# Designing a minibinder for a type 1 fimbrial protein

The site on this type 1 fimbrial protein from Pseudomonadota poses a mixed chemical problem: a binder must satisfy the backbone hydrogen bonds of neighbouring strands while accommodating both nonpolar side chains and acidic ones. The starting binder, 65 residues long, lays a strand between the target's strands and rests helices alongside.

Target sequence: MKKIASVALLVMSVTTGVHAAADQGSGRVTFTGSIINAACSISPESSDQEVNLGQIAMHELEDAGTSTPRNFEIALENCSIDRGSEVSVTFGGAAAVGSDNKLLGITGTAAGAGVAITDGSGQRLTLGQASAGRELIDGNNTLNFSAYLEGLGDNDKLKSGDFYAVTDFTLAYE

Starting binder: MEEALAFLRGMSPEELRRFLAQLRAMRARMRANSDGKERGFIFIHNGDNPDFEIYRILARAFLQA

Folding the sequences together gives this model.
């Protein structure tokens, strides 16, 4: 009879030897951010924010109609005008088809509209195009914008439902 | 995780392709502009609901990855 005990002992040694010590009370804290060469810092709250447009009656969007504008801000901190005395903003994202880059496309069960963005003077912004330059002061500055829905102009394509959109923005200093 | 997969499965194949293509284009643009430019995101929606929360989580994860 061959000595199967030697093989079983070798297999048992291999199978019992893999028991890494469990970590029983550790955790991880992650610090994230960036260092940038810019006149200002963006507040963390402004760099990732939400704008709730609320519930919008579909008739407001008929014939390229618009919803009530909702304000949002980009808060700039610790600006030094020696590093740039003006700022402009470019909003990006996928435009609604046929909007000439003036409306941000929406996702969700709603359809037939897009998101318009205006600056603090009420001037409509074009996606991918820089806003008018805003003069800065040393210290803190606040950039004001508004967002609203606008119908694409085809009332037969209007569909009620939930909507979501995302835009990125980039600041340029002069 | 299971909620995010359910949200994605609820999309038609065409809707899912458009959603991912949009996020890929945004991420590519943001990475191309990362050298010294300040950037951020703005989410626009009609109110908090489970689908918006999942949309936001997926979009953030994709754009920040």
């Amino acid at each position: 009879m061959k000595k199967i005990a030697s093989v079983a002992l070798l297999v048992m040694s291999v199978t019992t030897g893999v028991h890494a010590a469990a970590d029983q009370g550790s955790g991880r804290v992650t610090f994230t951010g960036s260092i940038i060469n810019a006149a200002c810092s963006i507040s963390p709250e402004s760099s990732d924010q939400e704008v709730n447009l609320g519930q919008i009656a579909m008739h407001e969007l008929e014939d390229a109609g618009t919803s009530t504008p909702r304000n949002f801000e980009i808060a700039l901190e610790n600006c030094s005008i020696d590093r740039g005395s003006e700022v402009s903003v470019t909003f990006g994202g996928a435009a609604a088809v046929g909007s000439d880059n003036k409306l941000l496309g929406i996702t969700g069960t709603a359809a037939g509209a897009g998101v318009a963005i205006t600056d603090g003077s009420g001037q409509r912004l074009t996606l991918g195009q820089a806003s008018a330059g805003r003069e800065l002061i040393d210290g803190n500055n606040t950039l004001n914008f508004s967002a609203y829905l606008e119908g694409l102009g085809d009332n037969d394509k209007l569909k009620s439902g939930d909507f979501y959109a995302v835009t990125d923005f980039t600041l340029a200093y002069e | 995780m299971e909620e995010a997969l359910a949200f994605l499965r609820g999309m038609s194949p065409e809707e899912l392709r458009r959603f991912l293509a949009q996020l890929r284009a945004m991420r590519a643009r943001m990475r191309a502009n990362s050298d010294g430019k300040e950037r951020g995101f703005i989410f626009i929606h009609n109110g908090d609901n489970p689908d918006f929360e999942i949309y936001r989580i997926l979009a953030r994860a994709f754009l920040q990855a």

All structures and binding effects here are computed, not measured. Each candidate is made from, and compared with, the template, meaning the best design so far. Replacements are always in the binder.

## The binder strand and its flanking loops

Candidate 1 has M to H at position 11, N to D at position 46 and F to H at position 52. M11 grazes target T107, N46 hydrogen-bonds to target D162 and the F163 backbone, and F52 rests on target E50 and Y164. Is it predicted to bind less well than the template?

Result: Yes, less well. D46 loses both hydrogen bonds and puts one acid beside another, a plausible cost. H52 keeps only target Y164, and H11 brushes D162.

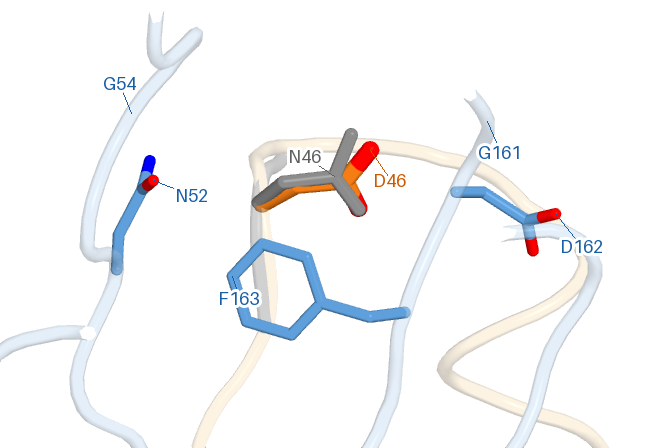
N to D at position 46 near target D162 and F163, with the old side chain gray, the new one orange and target residues blue. Dashes in these pictures mark polar contacts in a single prediction; the description keeps to bonds found in a majority of the models.

Candidate 2 has R to F at position 29, K to P at position 37 and E to G at position 38. R29 touches target G92 and forms a salt bridge with D168, K37 grazes target I36 and T170, and E38 contacts target I36, A38, I42, L171 and Y173. What predicted outcome would you anticipate?

Result: Essentially no change. F29 spreads over the target around D168, P37 meets A38, L171 and Y173, and G38 keeps only a backbone bond to L171. Gains and losses may cancel.

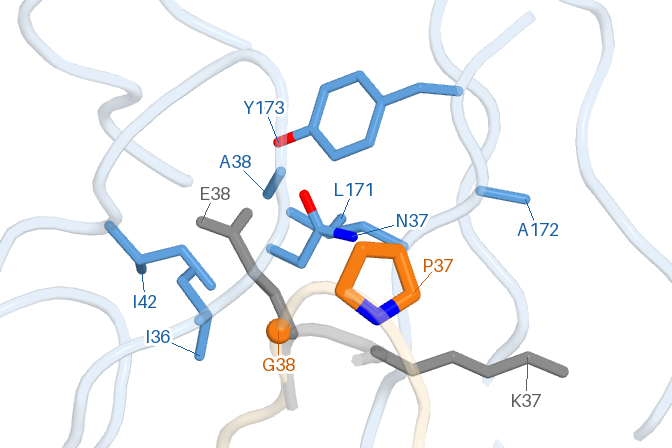
K to P at position 37 and E to G at position 38, near target L171 and Y173.

Candidate 3 has F to L at position 43 and N to L at position 49. F43, in the strand, lies against target E50 and V166, while N49 grazes target D162 and Y164. Before ordering it, should you expect binding to suffer?

Result: Yes, predicted binding suffers badly. No reliable bound structure emerges, so contacts cannot explain why.

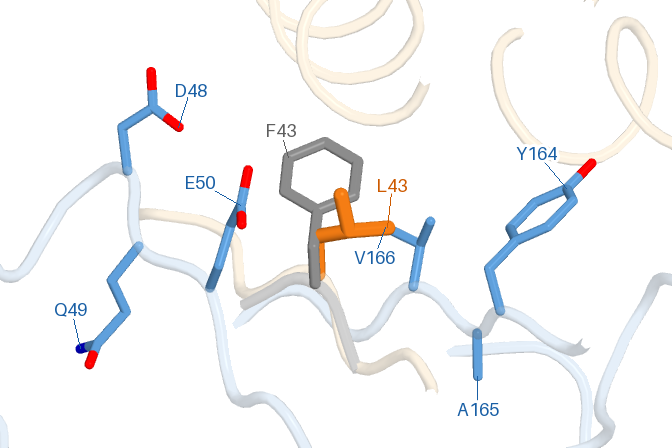
F to L at position 43, near target E50 and V166.

Candidate 4 has just K to P at position 37 and E to G at position 38, where the old residues lie near target I36, T170 and L171. Is predicted binding unchanged?

Result: No, it goes up, and this becomes the template. P37 sits on target L171 and Y173, and G38 keeps the backbone bond to L171. Uncharged residues probably suit this nonpolar patch. The comparison also suggests that F29 cancels this gain in candidate 2.

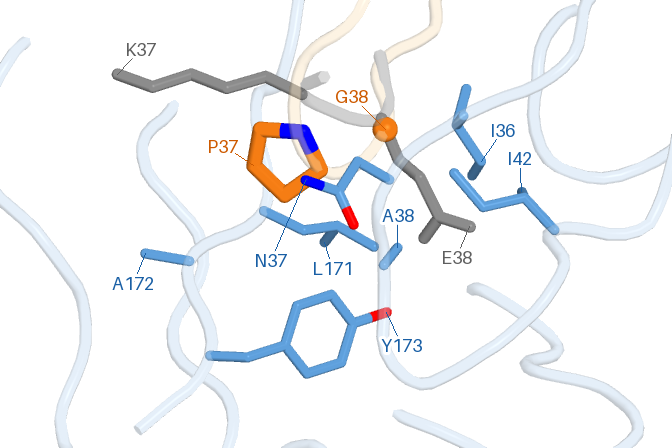
K to P at position 37 and E to G at position 38, beside target I36, L171 and Y173.

Candidate 5 has R to Q at position 29 and F to E at position 43. R29 pairs with target D168, and F43 covers target E50 and V166. Is it predicted to bind less well?

Result: Yes, much less well. Q29 makes no lasting contact. E43 hydrogen-bonds to target Y164 but sits near the acidic D48 and E50, so repulsion probably compounds the lost salt bridge.

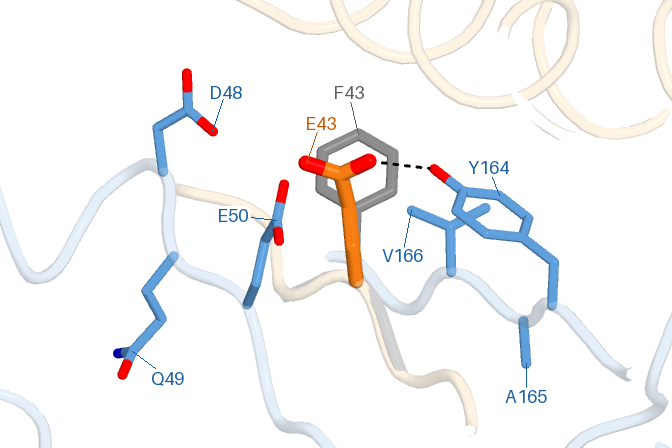
F to E at position 43, near target D48, E50 and Y164.

Candidate 6 has I to V at position 42 and N to M at position 46. I42 nestles against target Q49, F72 and F169, and N46 hydrogen-bonds to target D162 and F163. What would you expect the prediction to show?

Result: A decline. V42 keeps its neighbours despite being smaller, while M46 loses both hydrogen bonds. That loss, shared with candidate 1, is the likelier cause.

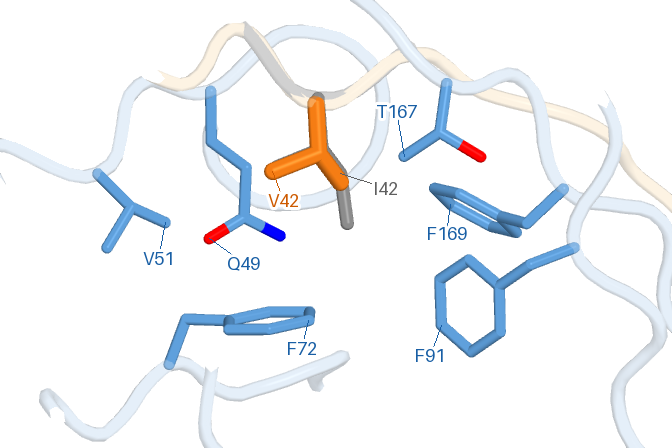
I to V at position 42, near target Q49, F72 and F169.

## The helices and strand around the target's acidic residues

Candidate 7 has Q to N at position 22 and F to Y at position 52. Q22 touches target A94 and hydrogen-bonds to the V166 backbone, while F52 rests on target E50 and Y164. Do these replacements hurt predicted binding?

Result: No, they help, and both enter the template. N22 bonds to the backbone of target A94, and Y52 keeps the ring contacts while adding a hydrogen bond to E50. Either bond could contribute.

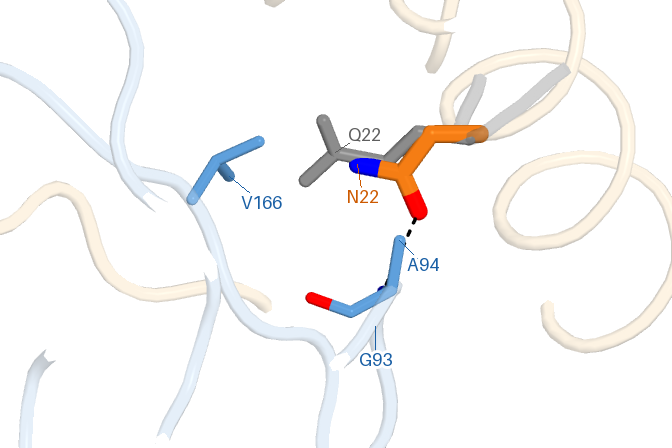
Q to N at position 22, near target A94 and V166.

Candidate 8 has R to F at position 29 and F to R at position 41. R29 pairs with target D168, and F41 leans on target D48. Does predicted binding stay the same?

Result: No, it falls sharply. R41 takes over the salt bridge to target D168, and F29 covers the surface from T90 to G92. Moving the charge apparently cannot substitute for the original arrangement.

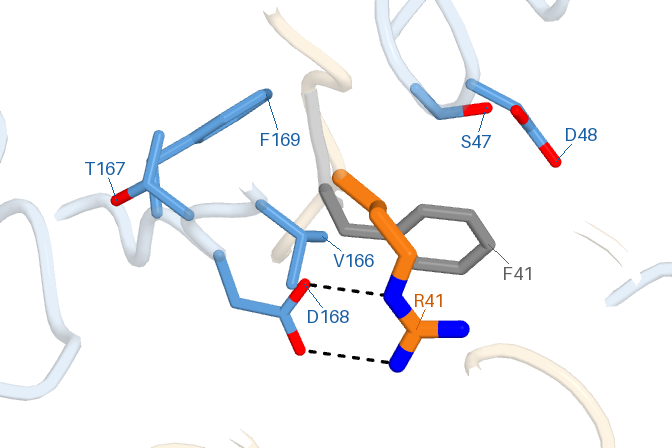
F to R at position 41, near target D48 and D168.

Candidate 9 brings F to L at position 43 and N to L at position 49 to the current template. F43 covers target E50 and V166, and N49 lies at the fringe of target D162 and Y164. Is weaker binding predicted?

Result: Yes, far weaker. L43 keeps the same partners, L49 has no stable contact, and binder Y55 loses its hydrogen bond to target V166. Leucine may fill the space less well than a ring, but neither replacement is tested alone.

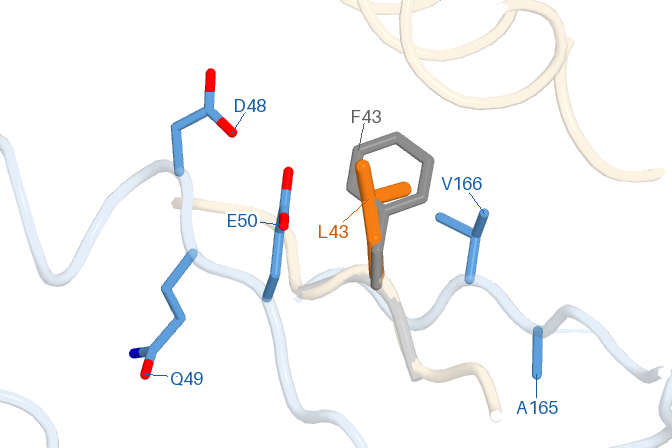
F to L at position 43, beside target Q49, E50 and V166.

## Around target A94 and D162

Candidate 10 has N to F at position 22 and N to V at position 46. N22 hydrogen-bonds to target A94, and N46 to target D162 and F163. What predicted effect would you anticipate?

Result: A steep decline, with no dependable model of the complex. Neither new side chain can hydrogen-bond, but there are no contacts to confirm that explanation.

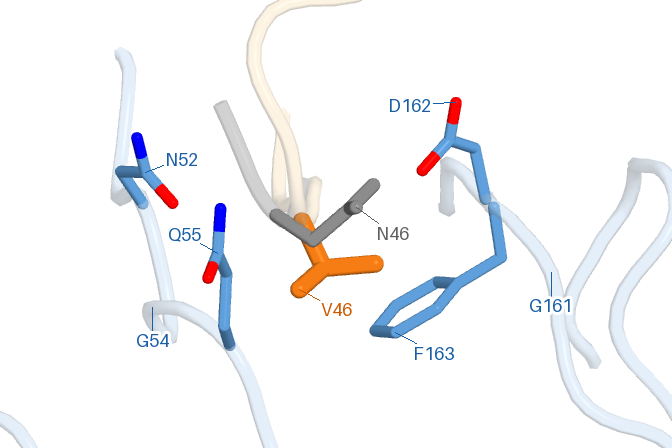
N to V at position 46, near target D162 and F163.

Candidate 11 has M to L at position 30, N to G at position 46 and N to T at position 49. M30 has no regular partner, N46 bonds to target D162 and F163, and N49 skims target D162 and Y164. Before ordering it, should you expect harm to binding?

Result: No, predicted binding improves, and this becomes the template. G46 bonds backbone to backbone with target F163, T49 hydrogen-bonds to D162, and L30 touches D168. The loop seems to share the old asparagine's work between G46 and T49, though no replacement can be credited separately.

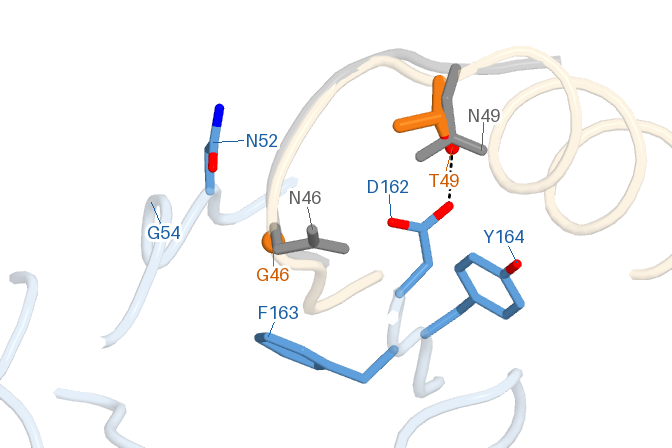
N to G at position 46 and N to T at position 49, near target D162, F163 and Y164.

## Target D168 and the surrounding surface

Candidate 12 has F to W at position 7, R to F at position 29 and F to R at position 41. F7 touches target Y164, R29 pairs with target D168, and F41 leans on target D48. Is predicted binding unchanged?

Result: No, it goes down. W7 keeps target Y164, F29 spreads around G92, and R41 pairs with D168. Binder N22 loses its bond to target A94, so the second helix may sit differently.

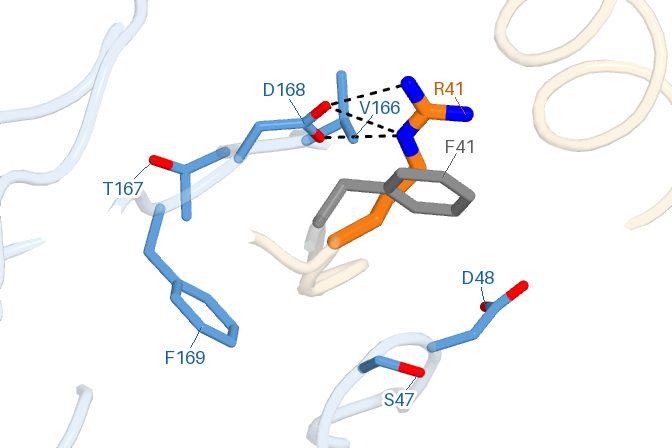
F to R at position 41, beside target V166 and D168.

Candidate 13 has M to L at position 26, R to M at position 29 and Y to F at position 52. M26 lies along target V166 to D168, R29 pairs with D168, and Y52 hydrogen-bonds to target E50. Is it predicted to bind less well?

Result: Yes, by a wide margin. L26 and M29 touch more of the target, including G92, but the salt bridge and the hydrogen bond to E50 disappear. Extra nonpolar contact seems a poor exchange.

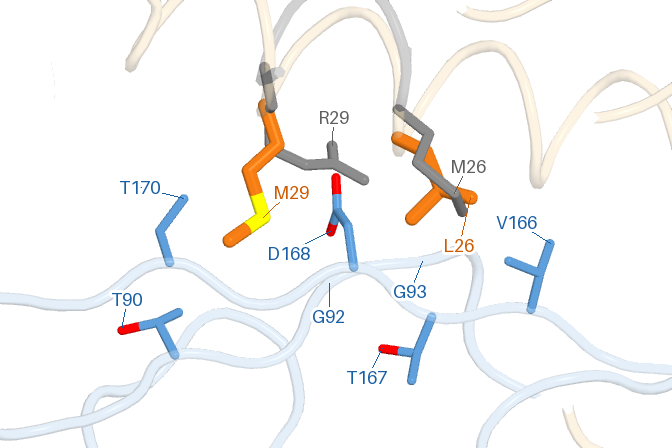
M to L at position 26 and R to M at position 29, near target G92, V166 and D168.

Candidate 14 has G to S at position 10 and R to F at position 29. G10 stays clear of the target, and R29 pairs with target D168. What would you expect of predicted binding?

Result: A large decline. S10 makes no lasting contact, and F29 lies against target D168 and T170 without balancing the charge. Binder F7 and N22 also lose their partners, perhaps because the helices shift.

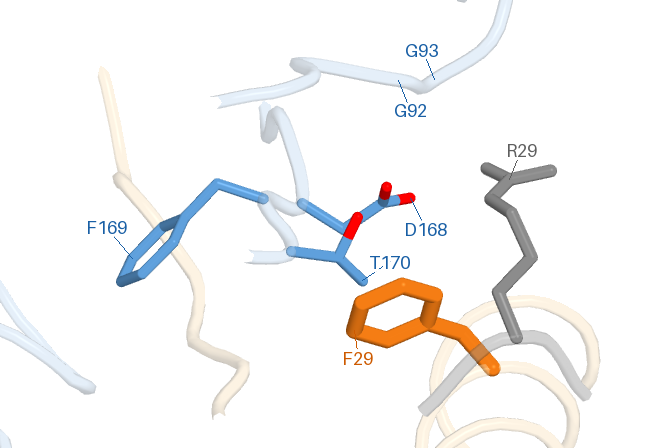
R to F at position 29, near target D168 and T170.

Candidate 15 has M to Q at position 11 and R to F at position 29. M11 skims target T107, and R29 pairs with target D168. Does this hurt predicted binding?

Result: Yes, severely. Q11 only brushes target G108, while F29 covers T90, G92, D168 and T170. The missing salt bridge is again the likely cost.

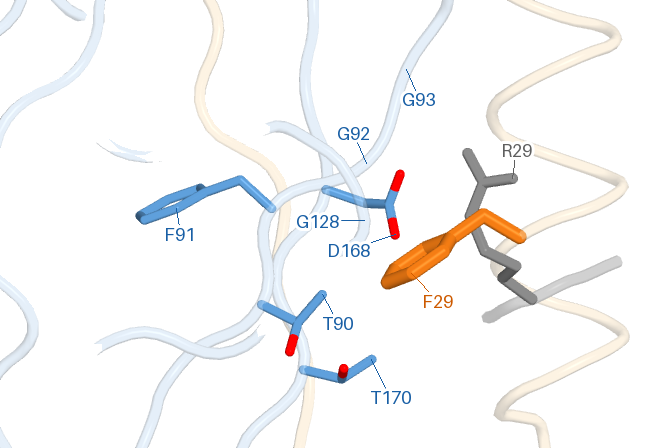
R to F at position 29, near target T90, G92 and D168.

Candidate 16 has R to F at position 29 and G to S at position 47. R29 pairs with target D168, and the G47 backbone bonds to target N52. Does predicted binding hold steady?

Result: No, it drops steeply. S47 trades target N52 for a hydrogen bond to D162, and F29 gives up the salt bridge. Both losses may matter.

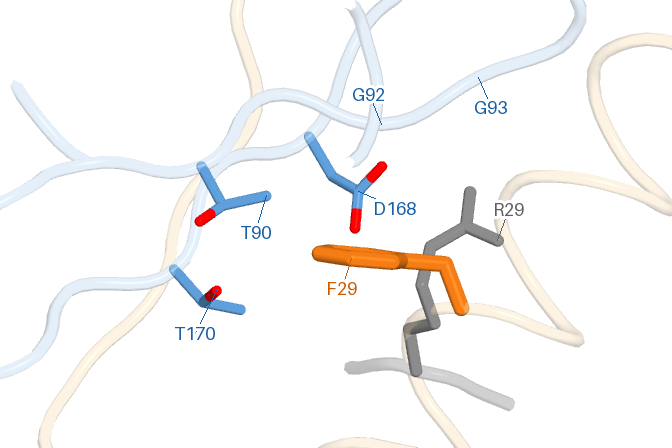
R to F at position 29, beside target G92, D168 and T170.

Candidate 17 has E to L at position 3, F to R at position 41 and Q to A at position 64. E3 has no regular partner, F41 leans on target D48, and Q64 grazes that same residue. Is it predicted to bind less well?

Result: Yes, less well. L3 and A64 make no stable contacts. R41 forms a salt bridge with target D48, while binder T49 loses its hydrogen bond to target D162. Arginine at 41 thus accompanies a decline even with R29 present, though the contacts do not clearly say why.

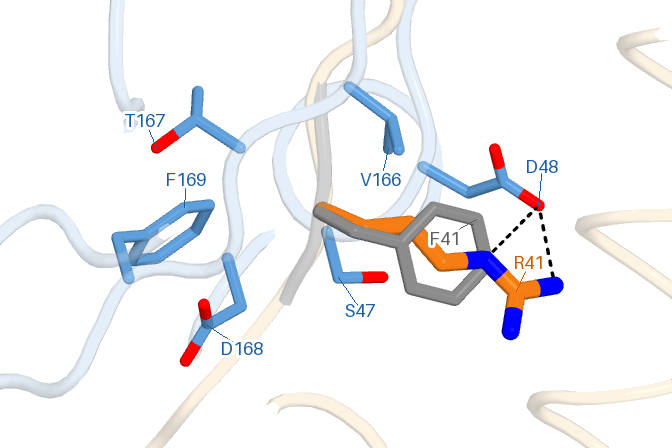
F to R at position 41, near target S47 and D48.

## What this target wants from a binder

The best design is candidate 11, which also carries the replacements from candidates 4 and 7. It is predicted to bind far better than the starting binder, with a confidently modelled interface.

Final binder: MEEALAFLRGMSPEELRRFLANLRAMRARLRANSDGPGRGFIFIHGGDTPDYEIYRILARAFLQA

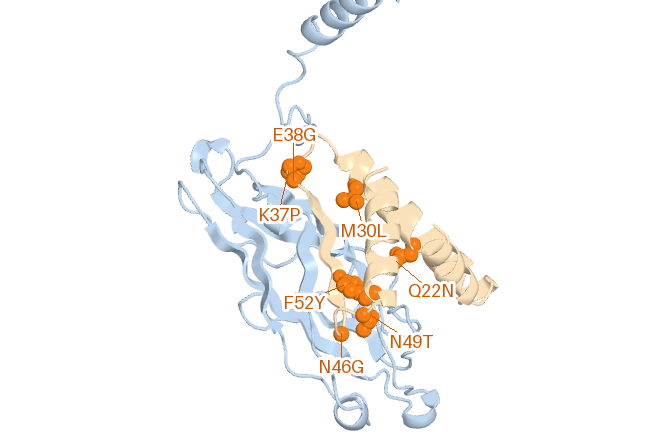
The whole final complex, with the target pale blue, the binder pale orange and side chains that differ from the start as orange spheres.

The predictions favor a binder strand at positions 40 to 45 that bonds to the target backbone on both sides. I42 and I44 supply nonpolar side chains for target F72, F169, L53 and V115, with phenylalanines at binder positions 41 and 43. At one end, P37 and G38 suit target L171 and Y173. At the other, G46, G47 and T49 hydrogen-bond to target F163, N52 and D162, respectively.

On the helices, the predictions favor specific polar partners: N22 for the backbone of target A94, R29 for target D168, and Y52 for target E50. Binder R56 and R60 also pair with target acids, though neither is varied here.

They disfavor trading R29 for an uncharged residue, even one that touches more surface. Other choices to avoid, each seen only in combination, are arginine at 41, leucine or an acid at 43, leucine at 49, and replacements at 46 that give up the hydrogen bond to target F163.